The target is an SbtR-like C-terminal domain-containing transcriptional regulator from Actinomycetota, and its sequence here may be just one domain: MENLSATVEDLLATQPPARALRTWFLRLADLIRIKHGLGDALNTATARDVIDATYAPVLGAIRRLLDAGEQAGELRPGLDESDVLLLMGCLWRVPAGTAGKAQADRLIDTVIHALRPA

The starting design is a 94-residue minibinder: MSREEAEEYARKIAEDPDELAEERARYFSEEFGVDEEYARRKAREILRLAKEDPEKALEIAKRFAREPDGDIGLLFFYFHLALILAAYVDRLAQ

A model of the two together, with the target as the first chain:
């Protein structure tokens, strides 16, 4: 089982920014793969408010990682954190279980590669 | 979360919120690596309040979810607690 409880600052302290971004998305993918029970039980205004509360900290984390990557020359400048989150939306469609984990790993690697400078 | 799971959590909040807090903290510690003692304290605070003021407990859980400082395990822990409370609040409104 992978340890999911590490802050963005912890990751950046121990890994180069592009690798830190990869690690962060791997952890997000693990959480998304089990979330199918979280999102399909409730379709109410109250549940929507809860979901909306998570966007800001997720986007903030991505913004921090992208800034670090640009500063280090590892990621291309001008990346929008909302666009990156949308690209990672493919993780939402990955099947549950071990096959889905392997697919998520490959998708994350593909996306990270695409974010590097030309 | 299924409707059946939401009903079970609502029952646990009413009967023994401390046990629910301990069980959820242990689960997230084992599955996602959150610090179990810290998670237990936060869940206990929120779930005890839910018995008295469920809407306030929900607002606190949402506030915690907005402040995970990039810790994705804690983000999902607070998100999960907030969903439990959202279901509880909605159930009471019926």
């Amino acid at each position: 089982m992978e340890n999911l409880s590490a802050t963005v600052e912890d990751l950046l302290a121990t890994q180069p920014p592009a690798r830190a971004l990869r690690t962060w998305f791997l952890r997000l993918a693990d959480l998304i793969r089990i979330k199918h029970g979280l999102g399909d039980a409730l379709n109410t205004a109250t549940a929507r408010d809860v979901i909306d509360a998570t966007y800001a900290p997720v986007l903030g984390a991505i913004r921090r990682l992208l800034d670090a990557g640009e500063q280090a020359g590892e990621l291309r400048p001008g990346l929008d954190e909302s666009d990156v989150l949308l690209l990672m939306g493919c993780l939402w469609r990955v099947p549950a279980g071990t096959a889905g984990k392997a697919q998520a790993d490959r998708l994350i690697d593909t996306v990270i590669h695409a974010l590097r400078p030309a | 979360m299924s409707r059946e799971e939401a009903e079970e959590y609502a029952r646990k909040i009413a009967e023994d919120p401390d046990e629910l807090a301990e069980e959820r903290a242990r689960y997230f510690s084992e599955e996602f690596g959150v610090d179990e003692e810290y998670a237990r304290r936060k869940a206990r605070e929120i779930l005890r309040l839910a018995k008295e003021d469920p809407e306030k407990a929900l607002e606190i859980a949402k506030r915690f979810a907005r402040e995970p400082d990039g810790d994705i395990g804690l983000l999902f822990f607070y998100f999960h607690l907030a969903l439990i409370l959202a279901a509880y609040v909605d159930r009471l409104a019926q």

The site on the target is largely helical. Trp24, Leu28, Leu31, Val50 and Pro57 offer nonpolar surface, extended by a loop carrying Leu38, Ala41 and Leu42. Polar and charged groups come from residues such as Ser5, Thr7, Arg27, Lys35, Thr44 and Arg64. The starting binder meets this surface mainly with helix 5.

Every structure and binding effect described here is a computed prediction, and none has been measured. Each mutant is made from the best design so far, the incumbent.

## L83V

Replacing Leu83 with valine in binder helix 5 is expected to hurt. The leucine rests against target Leu38 and Val50. Valine is shorter and less suited to a helix, so lost reach is a plausible cause, but the mutant cannot be placed reliably on the target. Leucine stays.

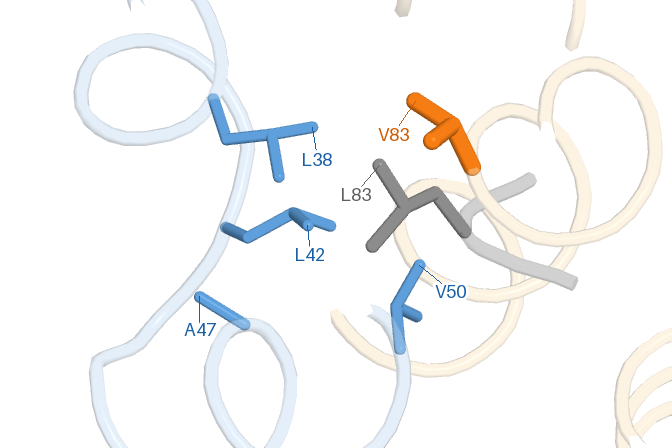
L83V near target Leu38, Leu42, Ala47 and Val50, with the old side chain gray, the new one orange and target residues blue. These views use one predicted model apiece and draw its polar contacts as dashes; some don't hold up in repeat predictions, and the text doesn't count them.

## G33Q

G33Q, in a binder loop, makes no clear predicted difference. Glycine skims target Asn3 and Ser5, and glutamine adds only glancing contact with Leu4 and Arg27. Binder Asp71 also stops packing against target Ser5. The incumbent stands.

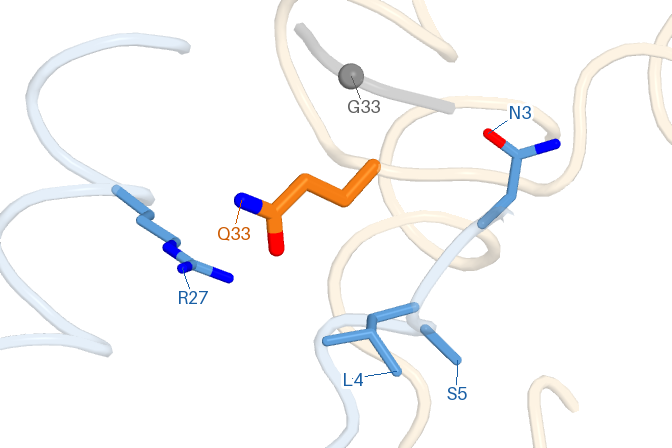
G33Q beside target Asn3, Leu4, Ser5 and Arg27.

## S2L

Near the binder's N-terminus, S2L is about level by the score and is not kept. Both side chains only brush the target around Gly37. The pose shifts, bringing binder Glu5, Tyr9 and Tyr27 against target Gly37, Leu38 and Ile34 respectively, while binder Asp71 loses its packing with target Ser5. Added contacts need not mean a better design.

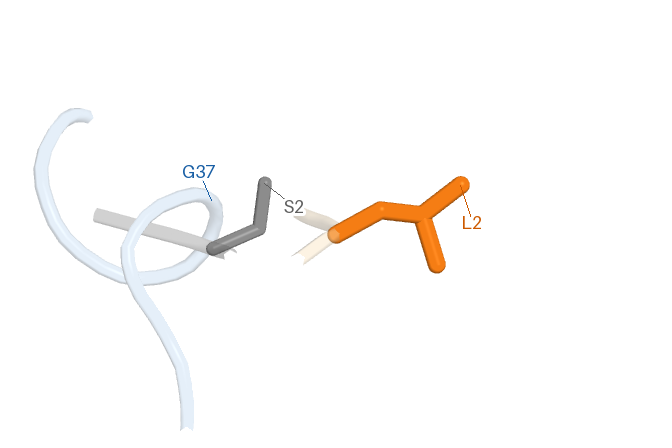
S2L near target Gly37, with the old binder laid onto the new pose.

## M1S and G70Y

The loop replacements M1S and G70Y together leave the prediction about where it was. Binder position 1 loses its backbone hydrogen bond to target Leu38, and Tyr70, despite its bulk, merely grazes target Thr7. Binder Leu75 gains contact with target Pro57. Neither replacement is retained.

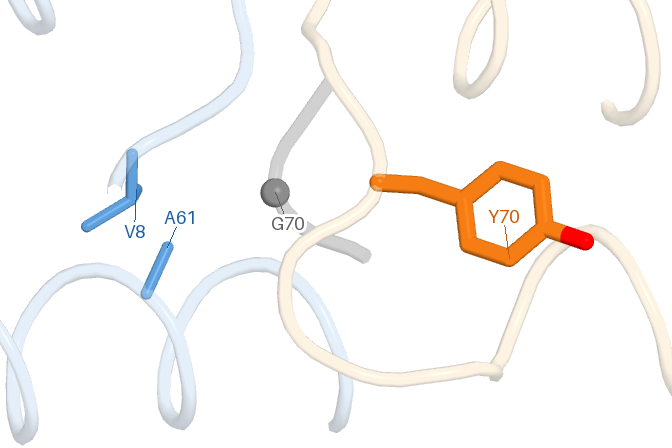
G70Y with target Val8 and Ala61.

## E30F and L58Y

Pairing E30F in helix 2 with L58Y in helix 4 gives a predicted loss. In the incumbent, Glu30 has no lasting target contact and Leu58 lightly touches target Thr46 and Val50. The mutant's pose is too uncertain to show what either aromatic ring does, and the pair is dropped.

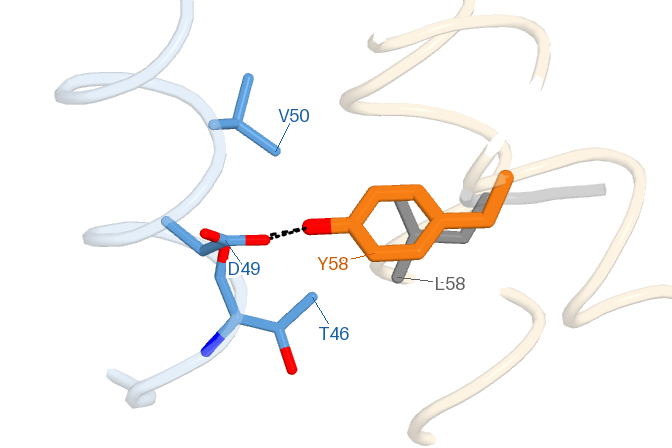
L58Y near target Thr46, Asp49 and Val50.

## I72F

The helix 5 mutant I72F is inferior by the score. Binder Ile72 nestles among target Trp24, Arg27, Leu28 and Leu31. A rigid phenyl ring may be too bulky for that space, although no dependable pose is available to confirm it. The incumbent is unchanged.

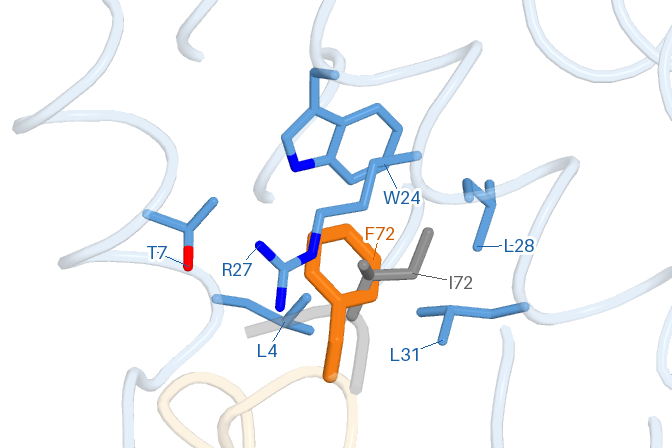
I72F among target Leu4, Thr7, Trp24, Arg27, Leu28 and Leu31.

## E31D and A82M

E31D in helix 2 and A82M in helix 5 bring a large predicted gain. Where Glu31 only grazes target Leu4, the shorter aspartate forms a salt bridge with target Lys35. Met82 lies against target Val50, as alanine does, but offers more nonpolar surface.

Elsewhere, binder Ala6 gains contact with target Leu42 and binder Phe32 with target Lys35. Binder Lys62 moves from target Val50 to Ala53, which binder Arg66 leaves. Charge pairing and fuller packing could both contribute, and their shares cannot be separated. This mutant becomes the incumbent.

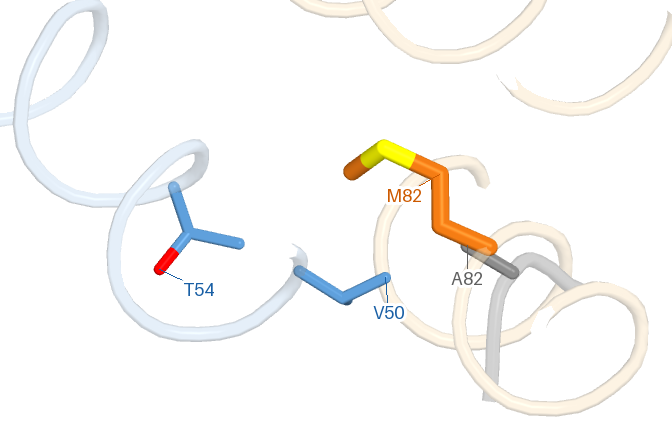
A82M with target Val50 and Thr54.

## P68A

At the end of binder helix 4, P68A is expected to help and is carried forward. Proline and alanine both make only faint contact with target Thr7, so the contacts do not explain the result. Removing the proline ring may let the backbone settle more comfortably.

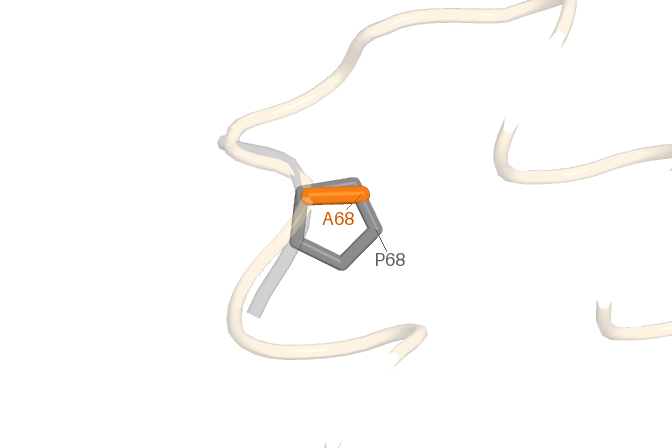
P68A, with no target residue close enough to be drawn.

## I72F and M82L

Combining I72F and M82L in helix 5 produces a large predicted loss, and both are discarded. The incumbent's Ile72 sits in the patch around target Trp24 and Leu28, and its Met82 covers target Val50. The mutant has no trustworthy pose. Phenylalanine is a suspect given its earlier result, but Leu82 may add to the damage.

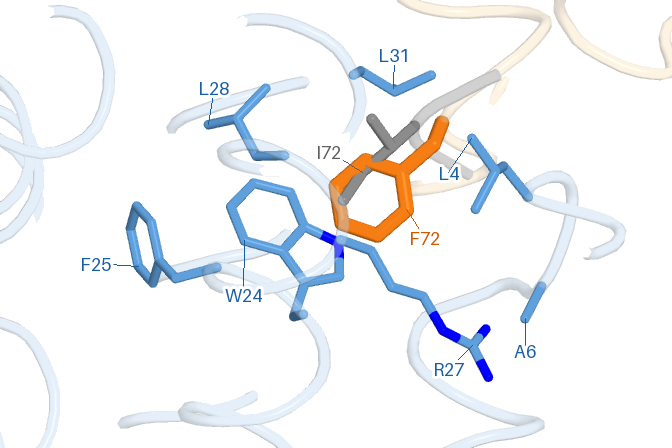
I72F amid target residues including Trp24, Phe25, Arg27, Leu28 and Leu31.

## G33S and A86H

With G33S in a loop and A86H in helix 5, the design is inferior by the score. Ser33 settles against target Leu4. His86 trades alanine's packing on target Thr46 for a hydrogen bond to that residue's backbone and contact with Val50. Binder Leu83 gains target Leu38, but binder Asp90 loses its hydrogen bond to target Thr44. The contacts give no clear explanation, and the incumbent holds.

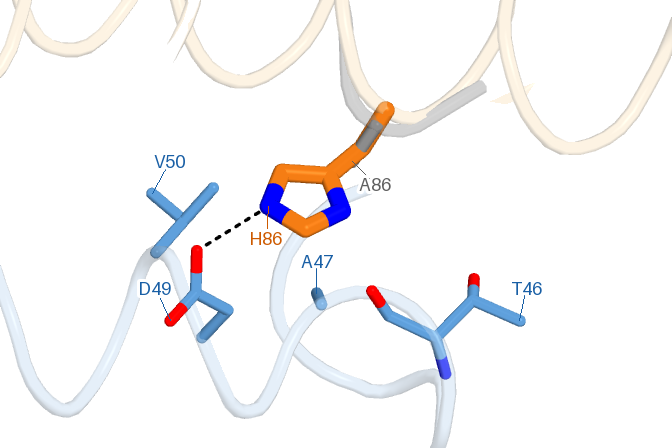
A86H beside target Thr46, Ala47, Asp49 and Val50.

## A87L

A87L in helix 5 is expected to hurt, so alanine stays. Neither side chain touches the target consistently. However, binder Leu83 swaps target Val50 for Ala41, which suggests that the extra bulk acts indirectly by disturbing a neighbor's fit.

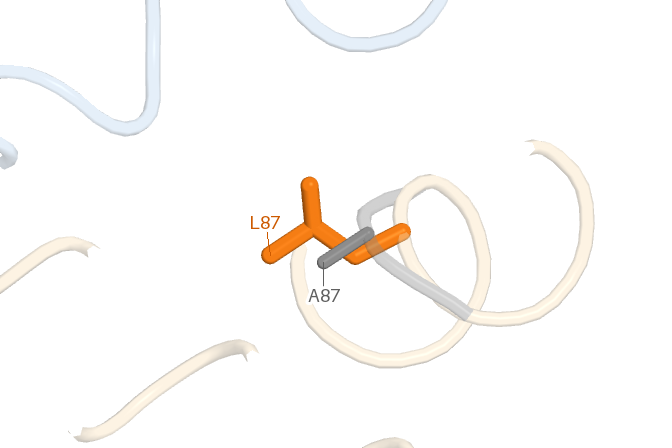
A87L, with no target residue near enough to appear.

## M1F and L83A

M1F at the N-terminus and L83A in helix 5 make a mutant that is far inferior by the score. Phe1 leans on target Ala41, replacing methionine's light contacts with that loop, while Ala83 scarcely reaches target Val50. The pair is rejected. Neither replacement is isolated, but the result agrees with L83V in suggesting that position 83 needs leucine's length.

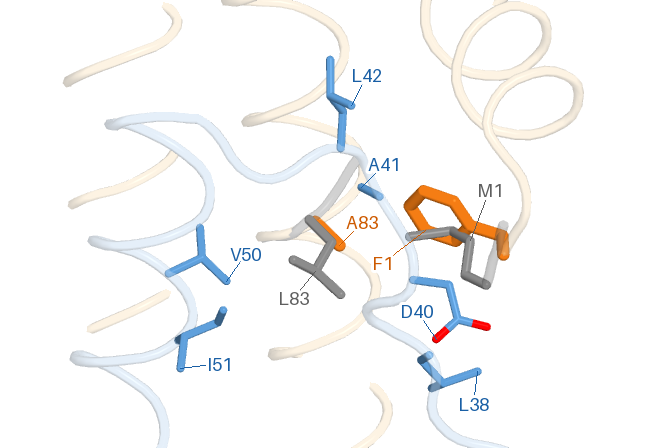
M1F and L83A with target Leu38, Asp40, Ala41, Leu42, Val50 and Ile51.

## I72L

I72L in helix 5 yields a predicted gain and joins the incumbent. Leucine keeps the contacts with target Trp24, Arg27 and Leu28 but gives up Leu31, while binder Leu83 picks up target Leu38. Leucine and isoleucine are the same size, so shape is the likely reason: branching farther from the backbone may suit both the helix and this nonpolar patch.

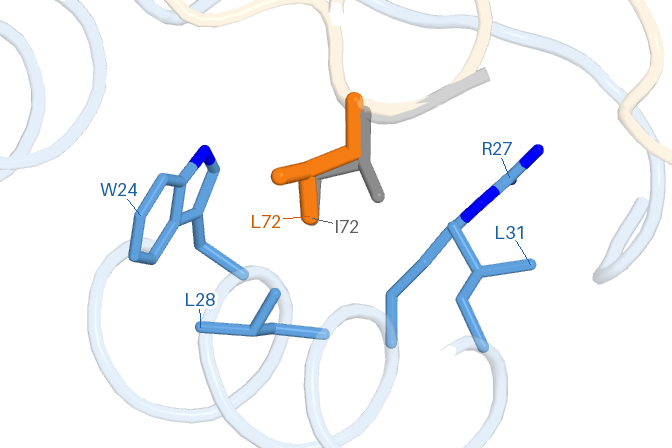
I72L among target Trp24, Arg27, Leu28 and Leu31.

## A14E and D90E

Together, A14E in helix 1 and D90E in helix 5 are expected to hurt badly. Position 14 has no stable target contact in either form. Asp90 rests on target Thr44, which Glu90 only skims. The pose also shifts, and binder Arg3 comes away from target Leu42. Either replacement could be responsible, and neither is kept.

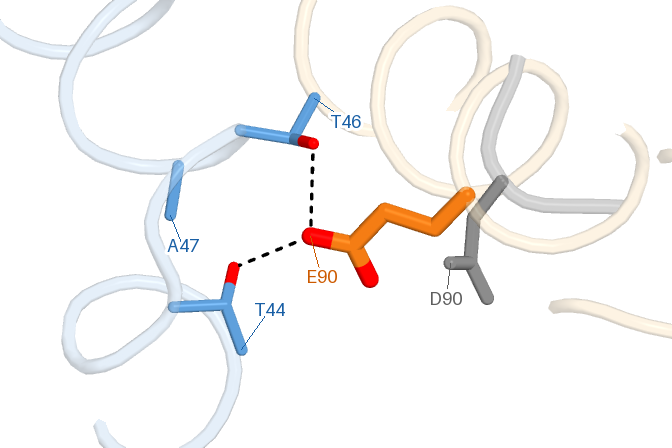
D90E near target Thr44, Thr46 and Ala47, with the old binder laid onto the new pose.

## E30V and R66Q

The predicted effect of E30V in helix 2 with R66Q in helix 4 is roughly neutral. Position 30 still has no steady partner. Gln66 fits against target Ala56 and Pro57, where arginine only brushes the proline, yet the pair shows no net advantage and is set aside.

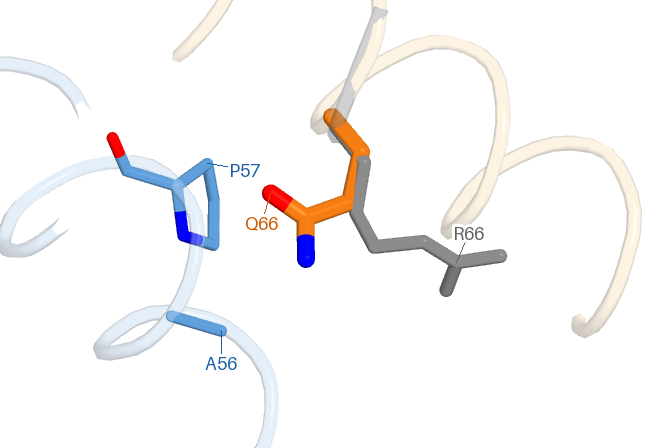
R66Q beside target Ala56 and Pro57.

## D69E

D69E, in the loop before helix 5, roughly ties with the incumbent by the score. Both residues touch target Thr7 and form a backbone hydrogen bond with Val8. Glutamate loses the salt bridge to target Arg64 and a hydrogen bond to the backbone of target Glu9, but also escapes Glu9's like charge. These effects may cancel. Aspartate remains.

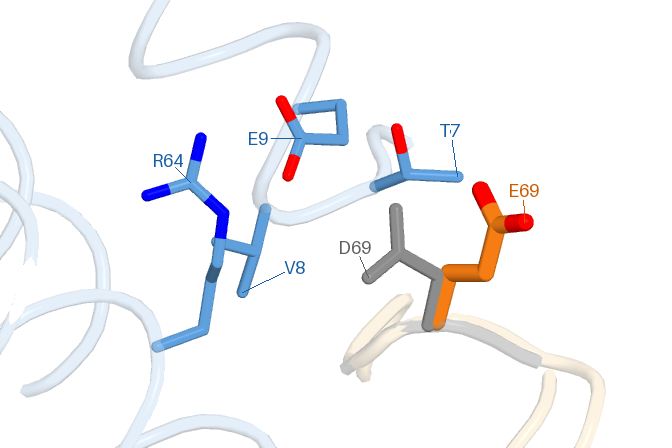
D69E with target Thr7, Val8, Glu9 and Arg64.

## D69E and D90E

Making D69E alongside D90E results in a predicted loss, leaving the incumbent in place. Glu69 behaves as before, and Glu90 retains aspartate's contact with target Thr44. Since D69E alone is about neutral, the longer side chain at 90 is the likely cause, though the contacts do not reveal why.

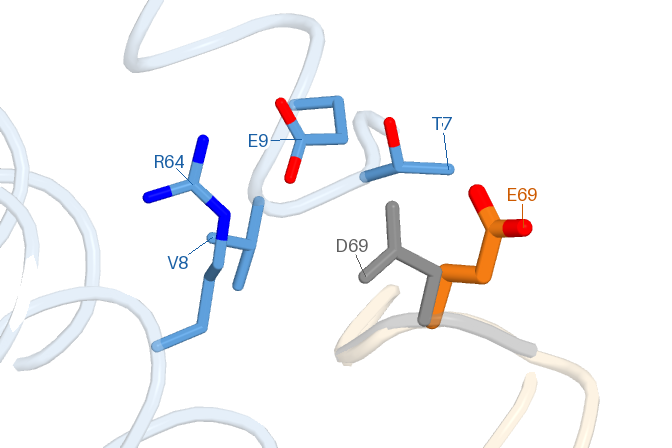
D69E in the double mutant, with target Thr7, Val8, Glu9 and Arg64.

## V34I

The loop replacement V34I is expected neither to help nor to hurt. Either side chain just grazes target Ser5. Binder Met1 gains a backbone hydrogen bond with target Gly37, and binder Ala87 meets target Leu42, without evident benefit. Valine stays.

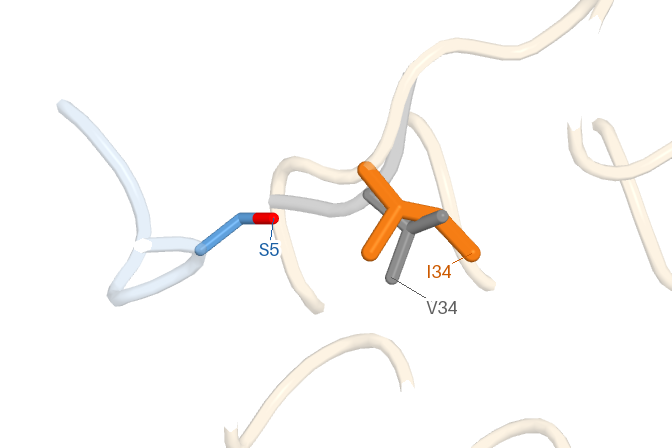
V34I near target Ser5.

## R3E and L72I

R3E in helix 1 with L72I in helix 5 is a large predicted loss and is not adopted. Arg3 lies across target Ala41 and Leu42, whereas glutamate hardly reaches Ala41. Ile72 regains target Leu31 but undoes an earlier gain. The loss exceeds that gain, which suggests that losing arginine's long side chain, or reversing its charge, also costs something.

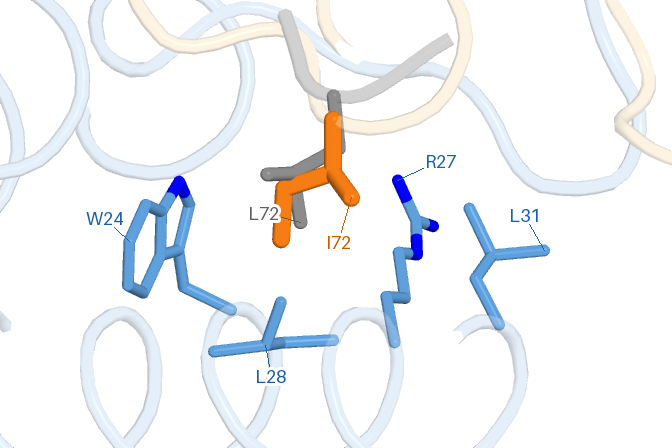
L72I among target Trp24, Arg27, Leu28 and Leu31.

## What this target wants

The best design carries E31D, P68A, I72L and A82M, and is far superior to the start by the score: MSREEAEEYARKIAEDPDELAEERARYFSEDFGVDEEYARRKAREILRLAKEDPEKALEIAKRFAREADGDLGLLFFYFHLMLILAAYVDRLAQ

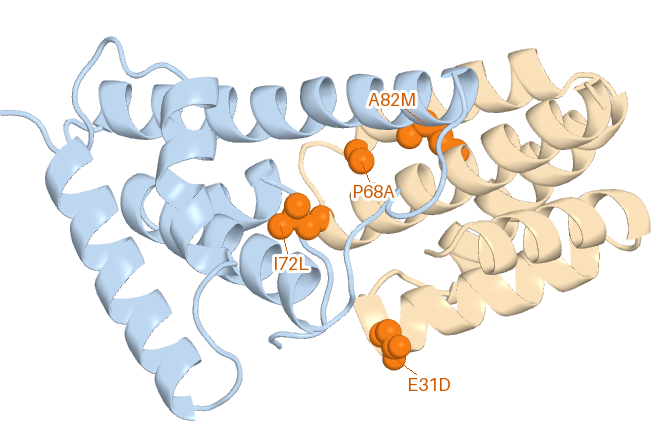
The final complex, with the target pale blue, the binder pale orange and side chains that differ from the start as orange spheres.

In this confidently modelled interface, the predictions favor a nonpolar face on binder helix 5. Leucine is the best residue tried at 72, against target Trp24, Arg27 and Leu28, and at 83, against target Leu38, Gly39, Leu42 and Val50. Between them, binder Leu75, Phe76 and Phe79 supply further packing, though none was varied. Binder Met82 on target Val50 and binder Asp31 near target Lys35 are favored as a pair, although the salt bridge is not among the final contacts.

Around that core, the predictions favor alanine over proline at binder position 68, and support keeping Arg3 by target Ala41 and Leu42 and the short Asp90 by target Thr44. The binder loop from Asp69 to Asp71 adds hydrogen bonds, with either acidic residue tolerated at 69. The changes predicted to be worth avoiding are phenylalanine at 72, a shorter side chain at 83, leucine's bulk at 87 and probably glutamate at 3 or 90.